The target is a Pseudomonas protein annotated as containing an antitoxin Xre/MbcA/ParS-like toxin-binding domain, and the sequence used here may be only one domain of it. The site is a largely helical surface where hydrophobic side chains lie among charged ones. All structures and effects on binding are predictions from computer-built models of the interface, not measurements.

Target sequence: MLGTDTGQLSQVMVYKLTVKGFELKDVQDMLSISDLYSTNKIMSRIVGKSIRTIQRQGSSKQPAHLNSQQSAVAFQYAKVLEHATHVFGDQKLAEEWLGRPCKYLDGDVPLDVIDNPIGFQTVEDYLERIEYGVYQ

The binder is an 87-residue minibinder, which at the outset has no reliably predicted position on the target.

Starting binder sequence: MNELIKELKKFKNYSLVLLLIAGQIEKVIKEELPPEEAKIAIKAFMEFMEAIEKKGASKKKRTYYFLLFFFLLEKLIEEYKRRRRRR

Predicted complex (target, then binder):
Amino acid sequence: MLGTDTGQLSQVMVYKLTVKGFELKDVQDMLSISDLYSTNKIMSRIVGKSIRTIQRQGSSKQPAHLNSQQSAVAFQYAKVLEHATHVFGDQKLAEEWLGRPCKYLDGDVPLDVIDNPIGFQTVEDYLERIEYGVYQ
Amino acid sequence: MNELIKELKKFKNYSLVLLLIAGQIEKVIKEELPPEEAKIAIKAFMEFMEAIEKKGASKKKRTYYFLLFFFLLEKLIEEYKRRRRRR
Repeated sequence: MLGTDTGQLSQVMVYKLTVKGFELKDVQDMLSISDLYSTNKIMSRIVGKSIRTIQRQGSSKQPAHLNSQQSAVAFQYAKVLEHATHVFGDQKLAEEWLGRPCKYLDGDVPLDVIDNPIGFQTVEDYLERIEYGVYQ
Repeated sequence: MNELIKELKKFKNYSLVLLLIAGQIEKVIKEELPPEEAKIAIKAFMEFMEAIEKKGASKKKRTYYFLLFFFLLEKLIEEYKRRRRRR
């Protein structure tokens, strides 16, 4: 485990950015990199059923943005895919794992639980066990 | 697509977390600094990121340094604006 100062500083920095709120366009761009996320309506899970409302609030001068809660969920999806890609070595392999029932999650599919903060942490814990379990 | 995201994608192991936050960071830089200073700040930032990649920094360390650079820059911008208001 890394020292507490680097991990804690990263978390503090990230939460401060989520408080400001991510722009809808930036979240769309991030999701578009993943076929899995693009095809499974992850944007709708992030914003709930208010994506139209958020889009109507935007203008050319004030682009639509997410609130802090929605921004935190967007970060959770980005973090999990990045971490899984690192663990499995390839984004396609990571996406295949994310889309399958997982024994560690009592048969739930990792993709289906990432929008829940507890589910997100559970997935992250499992990925850490895989990552560092190789070193015993 | 903003310029910072385009440049970050040129790294071999670019970070999805960095892509998610880069647009907000570039917006803050461009909104808070004059155009020439914003251009210099973005260039300096990318040169720093390239340097730490060449030294073999992990994706996690690159994300940490990216965030640290941004928060330091944000504090400098706040100080710059505070000094202008005192005039």

## Mutant 1: L19F

L19F, in the binder's second helix, performs on a par with the starting design in silico. The replacement trades a branched hydrophobic side chain for a larger aromatic one, but neither version docks convincingly, so there are no dependable contacts to compare. Leucine stays.

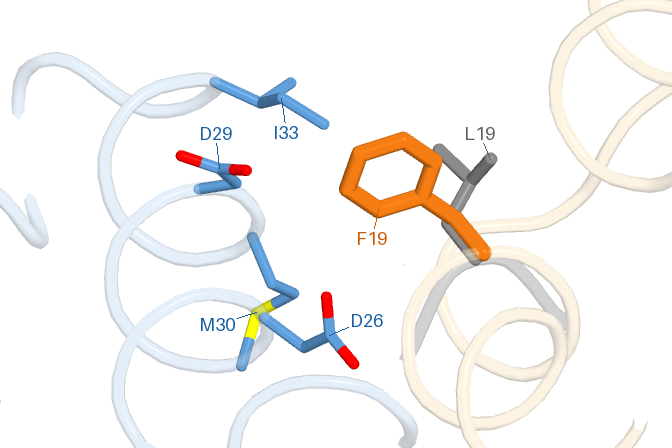
Binder replacement L19F with target D26, D29, M30 and I33; in the close-ups the old side chain is gray, the new one orange and the target's residues blue. Only one of the repeated predictions is pictured each time, with dashes for its possible hydrogen bonds; the discussion ignores those that don't recur across predictions.

## Mutant 2: M1K

With M1K, performance in silico is essentially unchanged. Lysine adds a positively charged side chain at the binder's N-terminus, and the placement on the target remains unresolved. The starting design is retained.

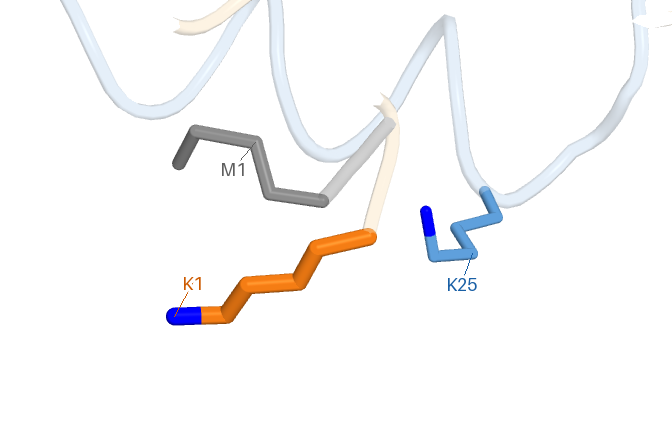
Binder replacement M1K with target K25.

## Mutant 3: L20K, Q24Y and F71Y

The mutant combining L20K, Q24Y and F71Y underperforms the starting design in silico. The second helix receives a charge in place of a leucine and a bulky ring in place of a glutamine, while a ring on the fourth helix gains a hydroxyl. With no trustworthy docking before or after, the loss cannot be traced to a contact or to any single replacement. None is kept.

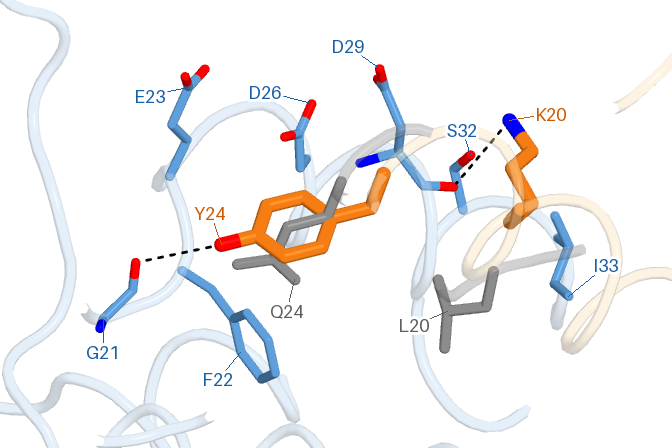
Binder replacements L20K and Q24Y with target G21, F22, E23, D26, D29, S32 and I33, the earlier binder superimposed on the mutant's pose.

## Mutant 4: F70Y

F70Y makes no appreciable difference in silico. Tyrosine preserves the aromatic ring at this fourth-helix position and adds a polar tip. The binder still has no settled position, so the result says little about what the target prefers here. Phenylalanine stays.

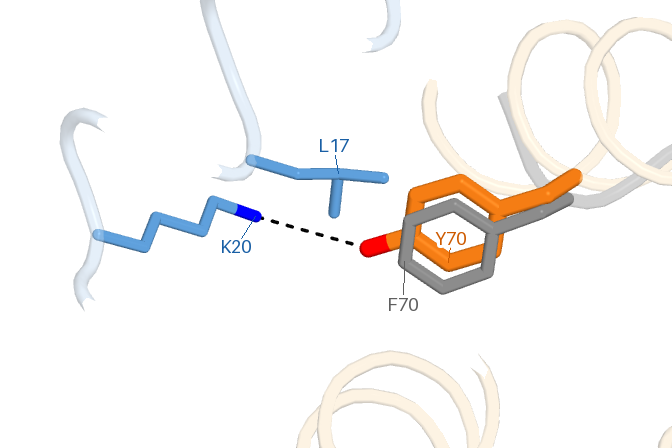
Binder replacement F70Y with target L17 and K20.

## Mutant 5: I25V

I25V outperforms the starting design in silico. Removing one carbon from this second-helix side chain gives a design whose position on the target can now be modelled, although the valine itself makes no consistent contact there. The contacts do not explain the gain, which may come indirectly from how the binder's helices fit together. This mutant becomes the best design so far.

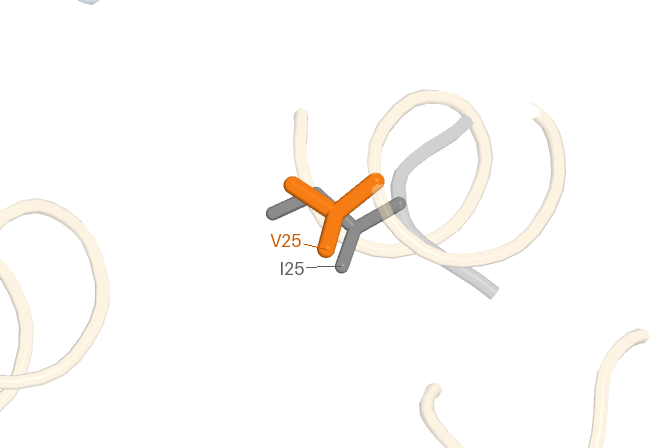
Binder replacement I25V, with no target residue near enough to be drawn.

## Mutant 6: K9R and K27R

Together, K9R and K27R outperform the best design so far by a wide margin in silico. On the second helix, binder K27 only grazes target E23, whereas R27 lies against it and forms salt bridges with target E23 and D26. On the first helix, binder K9 brushes target D29 and I33, and R9 just brushes I33. Elsewhere, binder L20 now meets target A74, and binder Q24 hydrogen-bonds to the backbone of target G21.

Arginine's broad guanidinium group is well suited to neighboring carboxylates, which makes position 27 the likelier source of the gain, though neither replacement is tested alone. Both are carried forward.

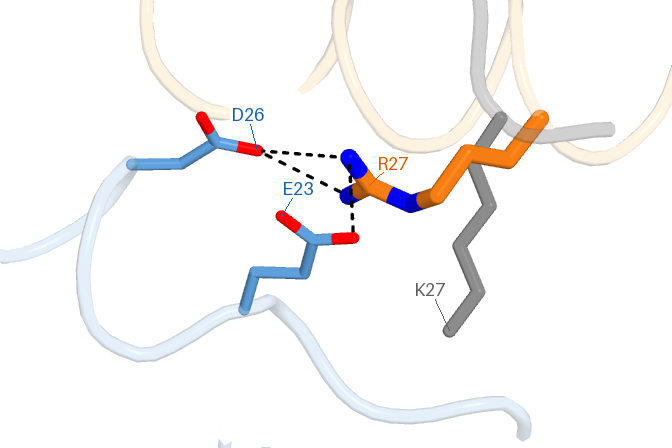
Binder replacement K27R with target E23 and D26.

## Mutant 7: Q24G

Q24G underperforms the best design so far in silico. Binder Q24, on the second helix, rests against target L17 and hydrogen-bonds to the backbone of target G21; glycine does neither. Binder Y14, L20 and K59 also lose their contacts with target I33, A74 and E82, respectively. Removing the side chain probably costs a polar anchor on the target's loop, and glycine's flexibility may loosen the helix as well. Glutamine is retained.

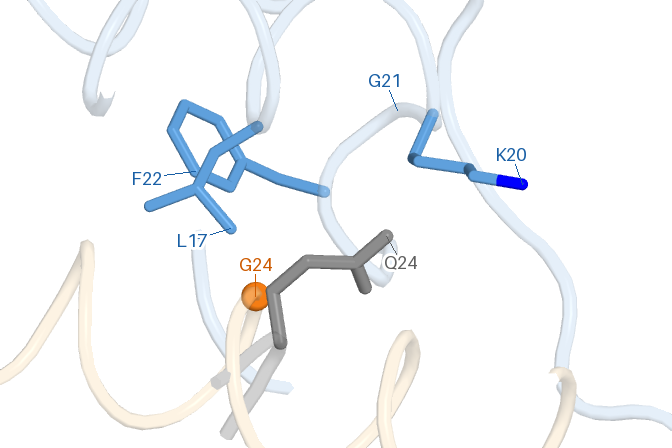
Binder replacement Q24G with target L17, K20, G21 and F22.

## Mutant 8: L16Q and T63R

Pairing L16Q with T63R gives a mutant that substantially underperforms the best design so far in silico. Binder L16, on the second helix, nestles among target M30, I33 and L81, with a backbone hydrogen bond to target E82. Glutamine gives up M30, keeps the rest, leans on E82 and hydrogen-bonds to target Q91. On the fourth helix, binder T63 skims target E82, but R63 lies against target Q8 instead.

The whole binder shifts. Its L19, L20 and Q24 find new contacts, while its L67, F70 and F71 come away from target S10, L17 and M13. Losing this hydrophobic packing plausibly accounts for the drop, but the pair does not reveal which replacement causes it. Both are discarded.

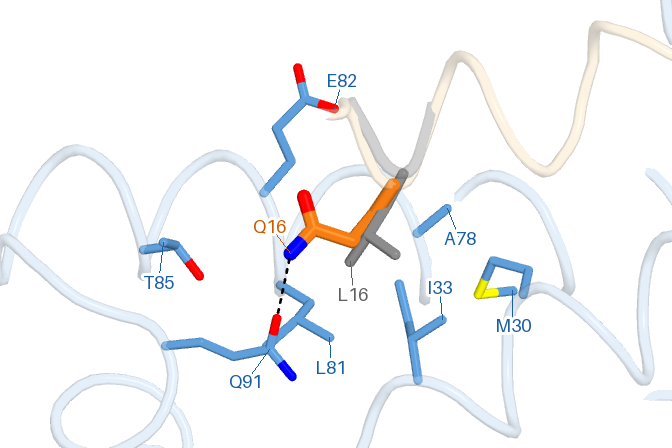
Binder replacement L16Q with target M30, I33, A78, L81, E82, T85 and Q91.

## Mutant 9: T63R

On its own, T63R also underperforms the best design so far heavily in silico. Where threonine lightly touches target E82, arginine presses against it and forms a salt bridge, but also brings its positive charge near target K79. Binder K59 loses its contact with target E82, and binder Y14 its contact with target I33.

Repulsion and crowding may outweigh the new ion pair, a reminder to judge a salt bridge together with its surroundings. This replacement could by itself explain the previous mutant's result. Threonine stays.

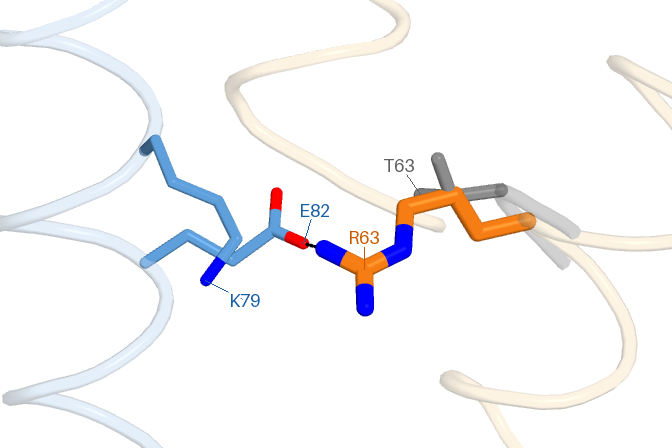
Binder replacement T63R with target K79 and E82.

## Mutant 10: F70L

F70L markedly underperforms the best design so far in silico. The ring of binder F70 covers target M13 and L17, while leucine holds no lasting contact with the target. Binder V25 loses target L17 and binder K59 loses target E82, although binder L19 picks up target I33. Hydrophobicity alone seems insufficient here: the position probably needs the reach and flat face of an aromatic ring, which the earlier tyrosine preserved in an undocked design. F70 is kept.

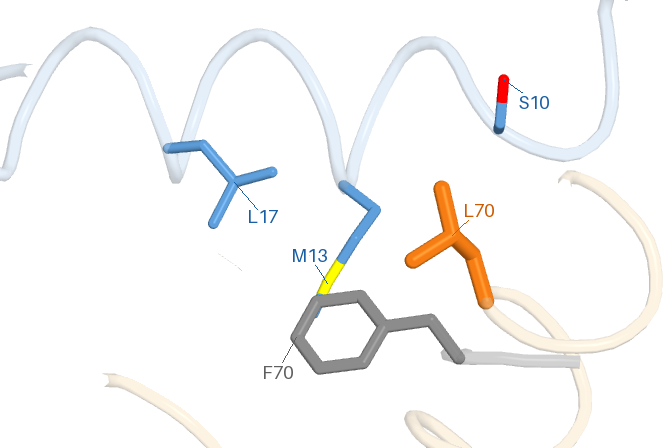
Binder replacement F70L with target S10, M13 and L17.

## Mutant 11: Q24T, K60R and E74F

The combination of Q24T, K60R and E74F outperforms the best design so far in silico. Binder T24 gives up glutamine's contact with target L17 but keeps the hydrogen bond to the backbone of target G21, which glycine could not. On the fourth helix, binder R60 preserves lysine's salt bridge with target E131, and position 74 has no consistent target contact as either glutamate or phenylalanine.

The surrounding interface readjusts. Binder G23 forms a backbone hydrogen bond to target D26, binder R27 hydrogen-bonds to the backbone of target K20, and binder L67 reaches target V14. Meanwhile, binder V17 parts from target K79 and E82, and binder L20 from target M30. The gain may reflect this reseating and cannot be assigned to one replacement. All three are carried forward.

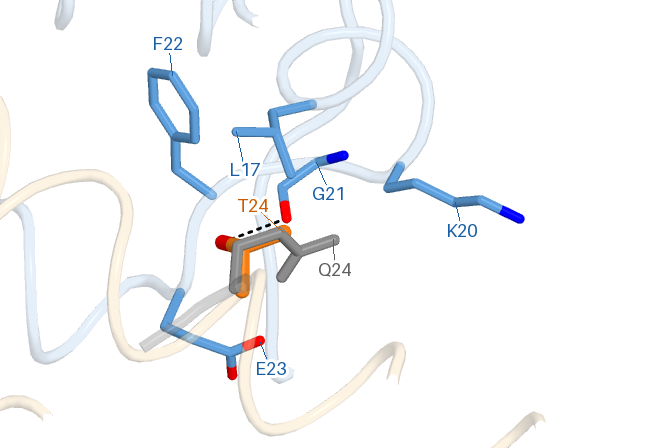
Binder replacement Q24T with target L17, K20, G21, F22 and E23.

## Mutant 12: V28Y

In silico, V28Y outperforms the best design so far. Binder V28, on the second helix, sits against target K20, and the larger tyrosine only grazes it. Binder T24 and R27 now lie against that lysine instead, even though this brings the positive charges of R27 and K20 close together. The tyrosine's own contacts do not explain the improvement; it may help its neighbors settle around the lysine's long hydrocarbon chain. The replacement is adopted.

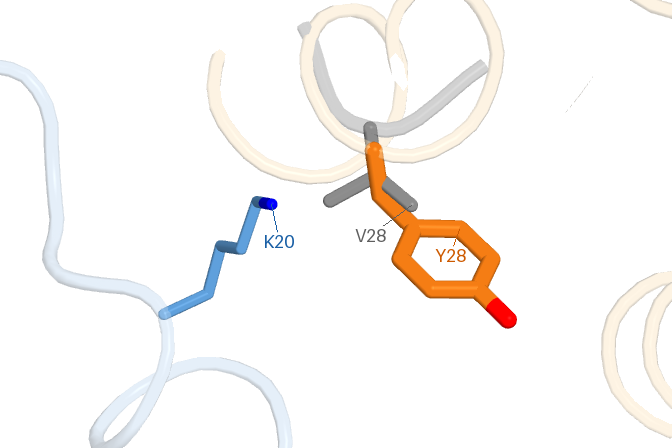
Binder replacement V28Y with target K20.

## Mutant 13: L16Q

L16Q, now made alone, roughly matches the best design so far in silico. Glutamine keeps leucine's contacts with target M30, I33 and L81 and adds target A78, while the backbone hydrogen bond to target E82 disappears. Binder V17, R27 and Y28 gain contacts with target E82, P63 and K20, respectively. Binder G23 loses its hydrogen bond to target D26, and binder R27 its packing against target E23.

The pocket apparently accepts a polar side chain of similar size, which further implicates T63R in mutant 8. With no clear advantage to glutamine, leucine stays.

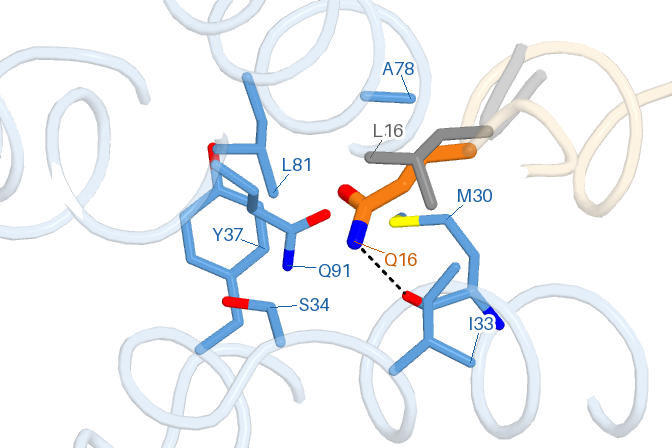
Binder replacement L16Q with target M30, I33, S34, Y37, A78, L81 and Q91.

## Mutant 14: L67H

With L67H, the binder underperforms the best design so far by a large margin in silico. Binder L67, on the fourth helix, fits against target S10 and V14, whereas histidine merely brushes target T6 and S10. Binder Y14 leaves target I33 and binder R27 draws back from target K20, while binder V17, L20 and T24 make new contacts. A rigid, polar imidazole is probably a poor substitute for leucine beside the target's valine. L67 is retained.

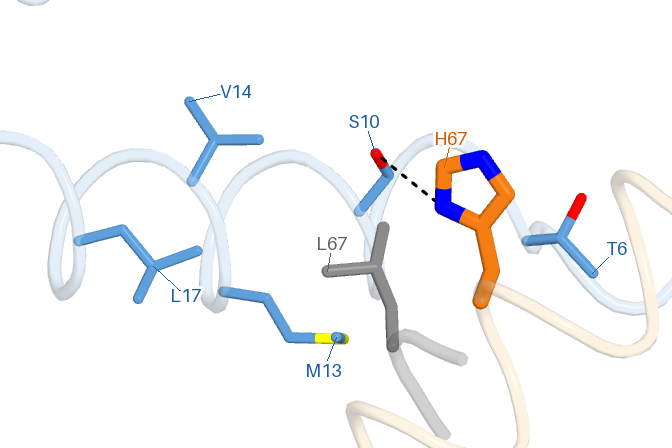
Binder replacement L67H with target T6, S10, M13, V14 and L17.

## Mutant 15: Y64R

Y64R neither outperforms nor underperforms the best design so far to any clear degree in silico. Binder Y64, on the fourth helix, leans on target T6, and arginine has no persistent target contact. Binder V17 gains a contact with target E82. The tyrosine seems to be a dispensable part of the interface rim, but arginine offers no improvement and is not kept.

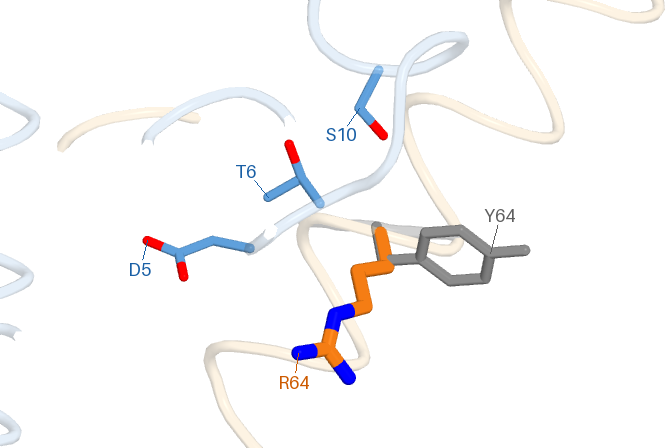
Binder replacement Y64R with target D5, T6 and S10.

## Mutant 16: V17A

The V17A mutant underperforms the best design so far in silico. Binder V17, on the second helix, fits against target F75 and A78, while alanine makes only glancing contact with target F75 and E82. Binder S15 also loses its hydrogen bond to target E82. New contacts, from binder L20 to target M30 and a salt bridge from binder K59 to target E82, do not make up the difference. Alanine probably leaves this hydrophobic spot underfilled, and valine stays.

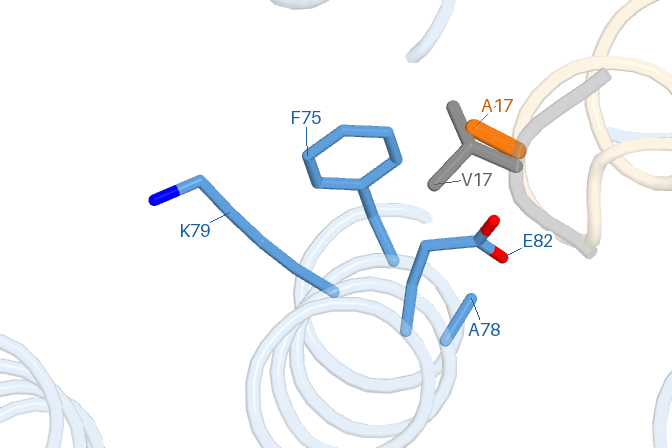
Binder replacement V17A with target F75, A78, K79 and E82.

## Mutant 17: F71Y

F71Y performs about as well as the best design so far in silico. Either ring at this fourth-helix position lies against target L9 and M13, and in the mutant binder L68 also reaches target L9. The shared ring appears to do the work, with the hydroxyl tolerated but adding little. Phenylalanine is kept.

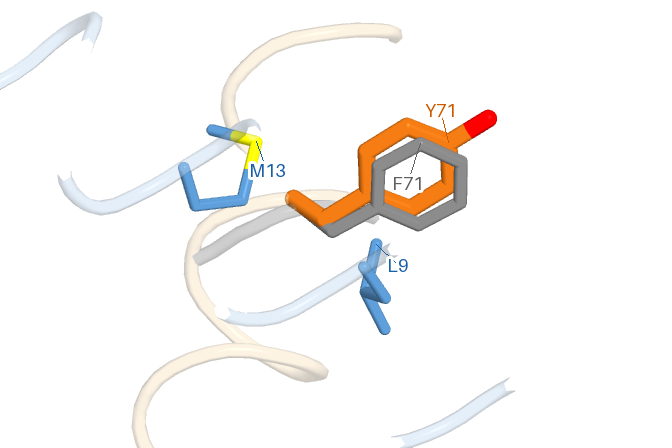
Binder replacement F71Y with target L9 and M13.

## Mutant 18: G23A and A57L

G23A and A57L together underperform the best design so far severely in silico. Binder G23, on the second helix, makes a backbone hydrogen bond to target D26, which gives way to simple packing with alanine. Position 57, in a binder loop, has no stable target contact with either side chain. Binder L20 separates from target A74 and F75, and binder Y14 from target I33, while binder V17 and Y28 gain contacts.

The added methyl may push the helix away from the target, since losing the hydrogen bond cost little in mutant 13. An effect of A57L on the binder's fold cannot be excluded. Neither replacement is kept.

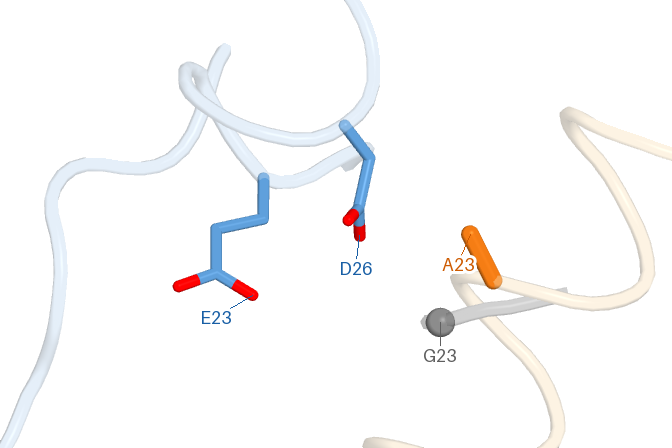
Binder replacement G23A with target E23 and D26.

## Mutant 19: L67H and F71Y

Combining L67H with F71Y yields a mutant that greatly underperforms the best design so far in silico. Binder H67 lies against target Q8 in place of S10 and V14, and binder Y71 only skims target M13, where phenylalanine covers both L9 and M13. Binder R27 and K59 lose packing against target E23 and E82, although binder L20, T24 and Y28 gain contacts. Because F71Y alone is neutral and L67H alone is very costly, histidine is the probable cause of the fourth helix's poorer fit. Both are discarded.

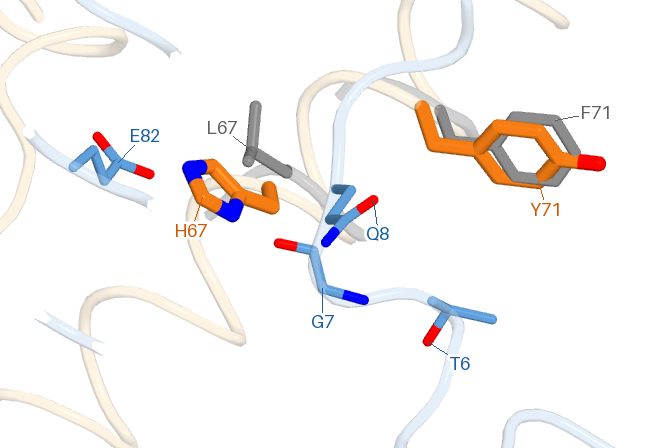
Binder replacements L67H and F71Y with target T6, G7, Q8 and E82, the earlier binder superimposed on the mutant's pose.

## The final design and the target's preferences

The best design overall is mutant 12, which carries K9R, Q24T, I25V, K27R, V28Y, K60R and E74F. It far outperforms the starting design in silico, and its interface is predicted with confidence. In the final model, binder R9 forms a salt bridge with target D29, binder V25 touches target L17, and binder F74 rests on target M13 and K16, contacts not evident when those replacements first appeared.

Final binder sequence: MNELIKELRKFKNYSLVLLLIAGTVERYIKEELPPEEAKIAIKAFMEFMEAIEKKGASKRKRTYYFLLFFFLLFKLIEEYKRRRRRR

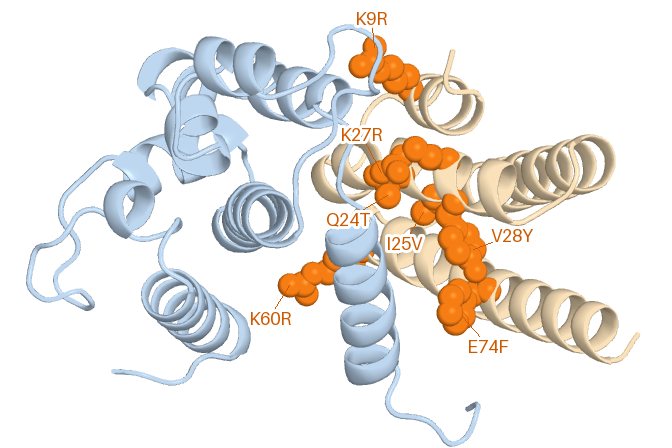
The whole final complex, with the target pale blue, the binder pale orange and the side chains that differ from the start shown as orange spheres.

The predictions favor a hydrophobic interface built from the binder's second and fourth helices. On the fourth, they favor leucine at 67 against target S10 and V14, an aromatic ring at 70 over target M13 and L17, and phenylalanine or tyrosine at 71 against target L9 and M13. On the second, they favor valine over alanine at 17 beside target F75 and A78, and accept leucine or glutamine at 16 among target M30, I33 and L81. Binder L20 lies against target F22, V27, A74 and F75, though it is never varied alone. Valine at 25 and tyrosine at 28 are also favored, perhaps for indirect reasons.

Around this core, the better-performing designs have a hydrogen-bonding side chain at binder position 24 for the backbone of target G21, arginine at 27 beside target E23, and a positive residue at 60 for target E131. The predictions argue against removing the side chain at 24, shrinking 17 or 70, placing histidine at 67, and placing arginine at 63, where target K79 adjoins E82. Less certainly, they also favor keeping glycine at 23, where the binder's backbone closely approaches target D26.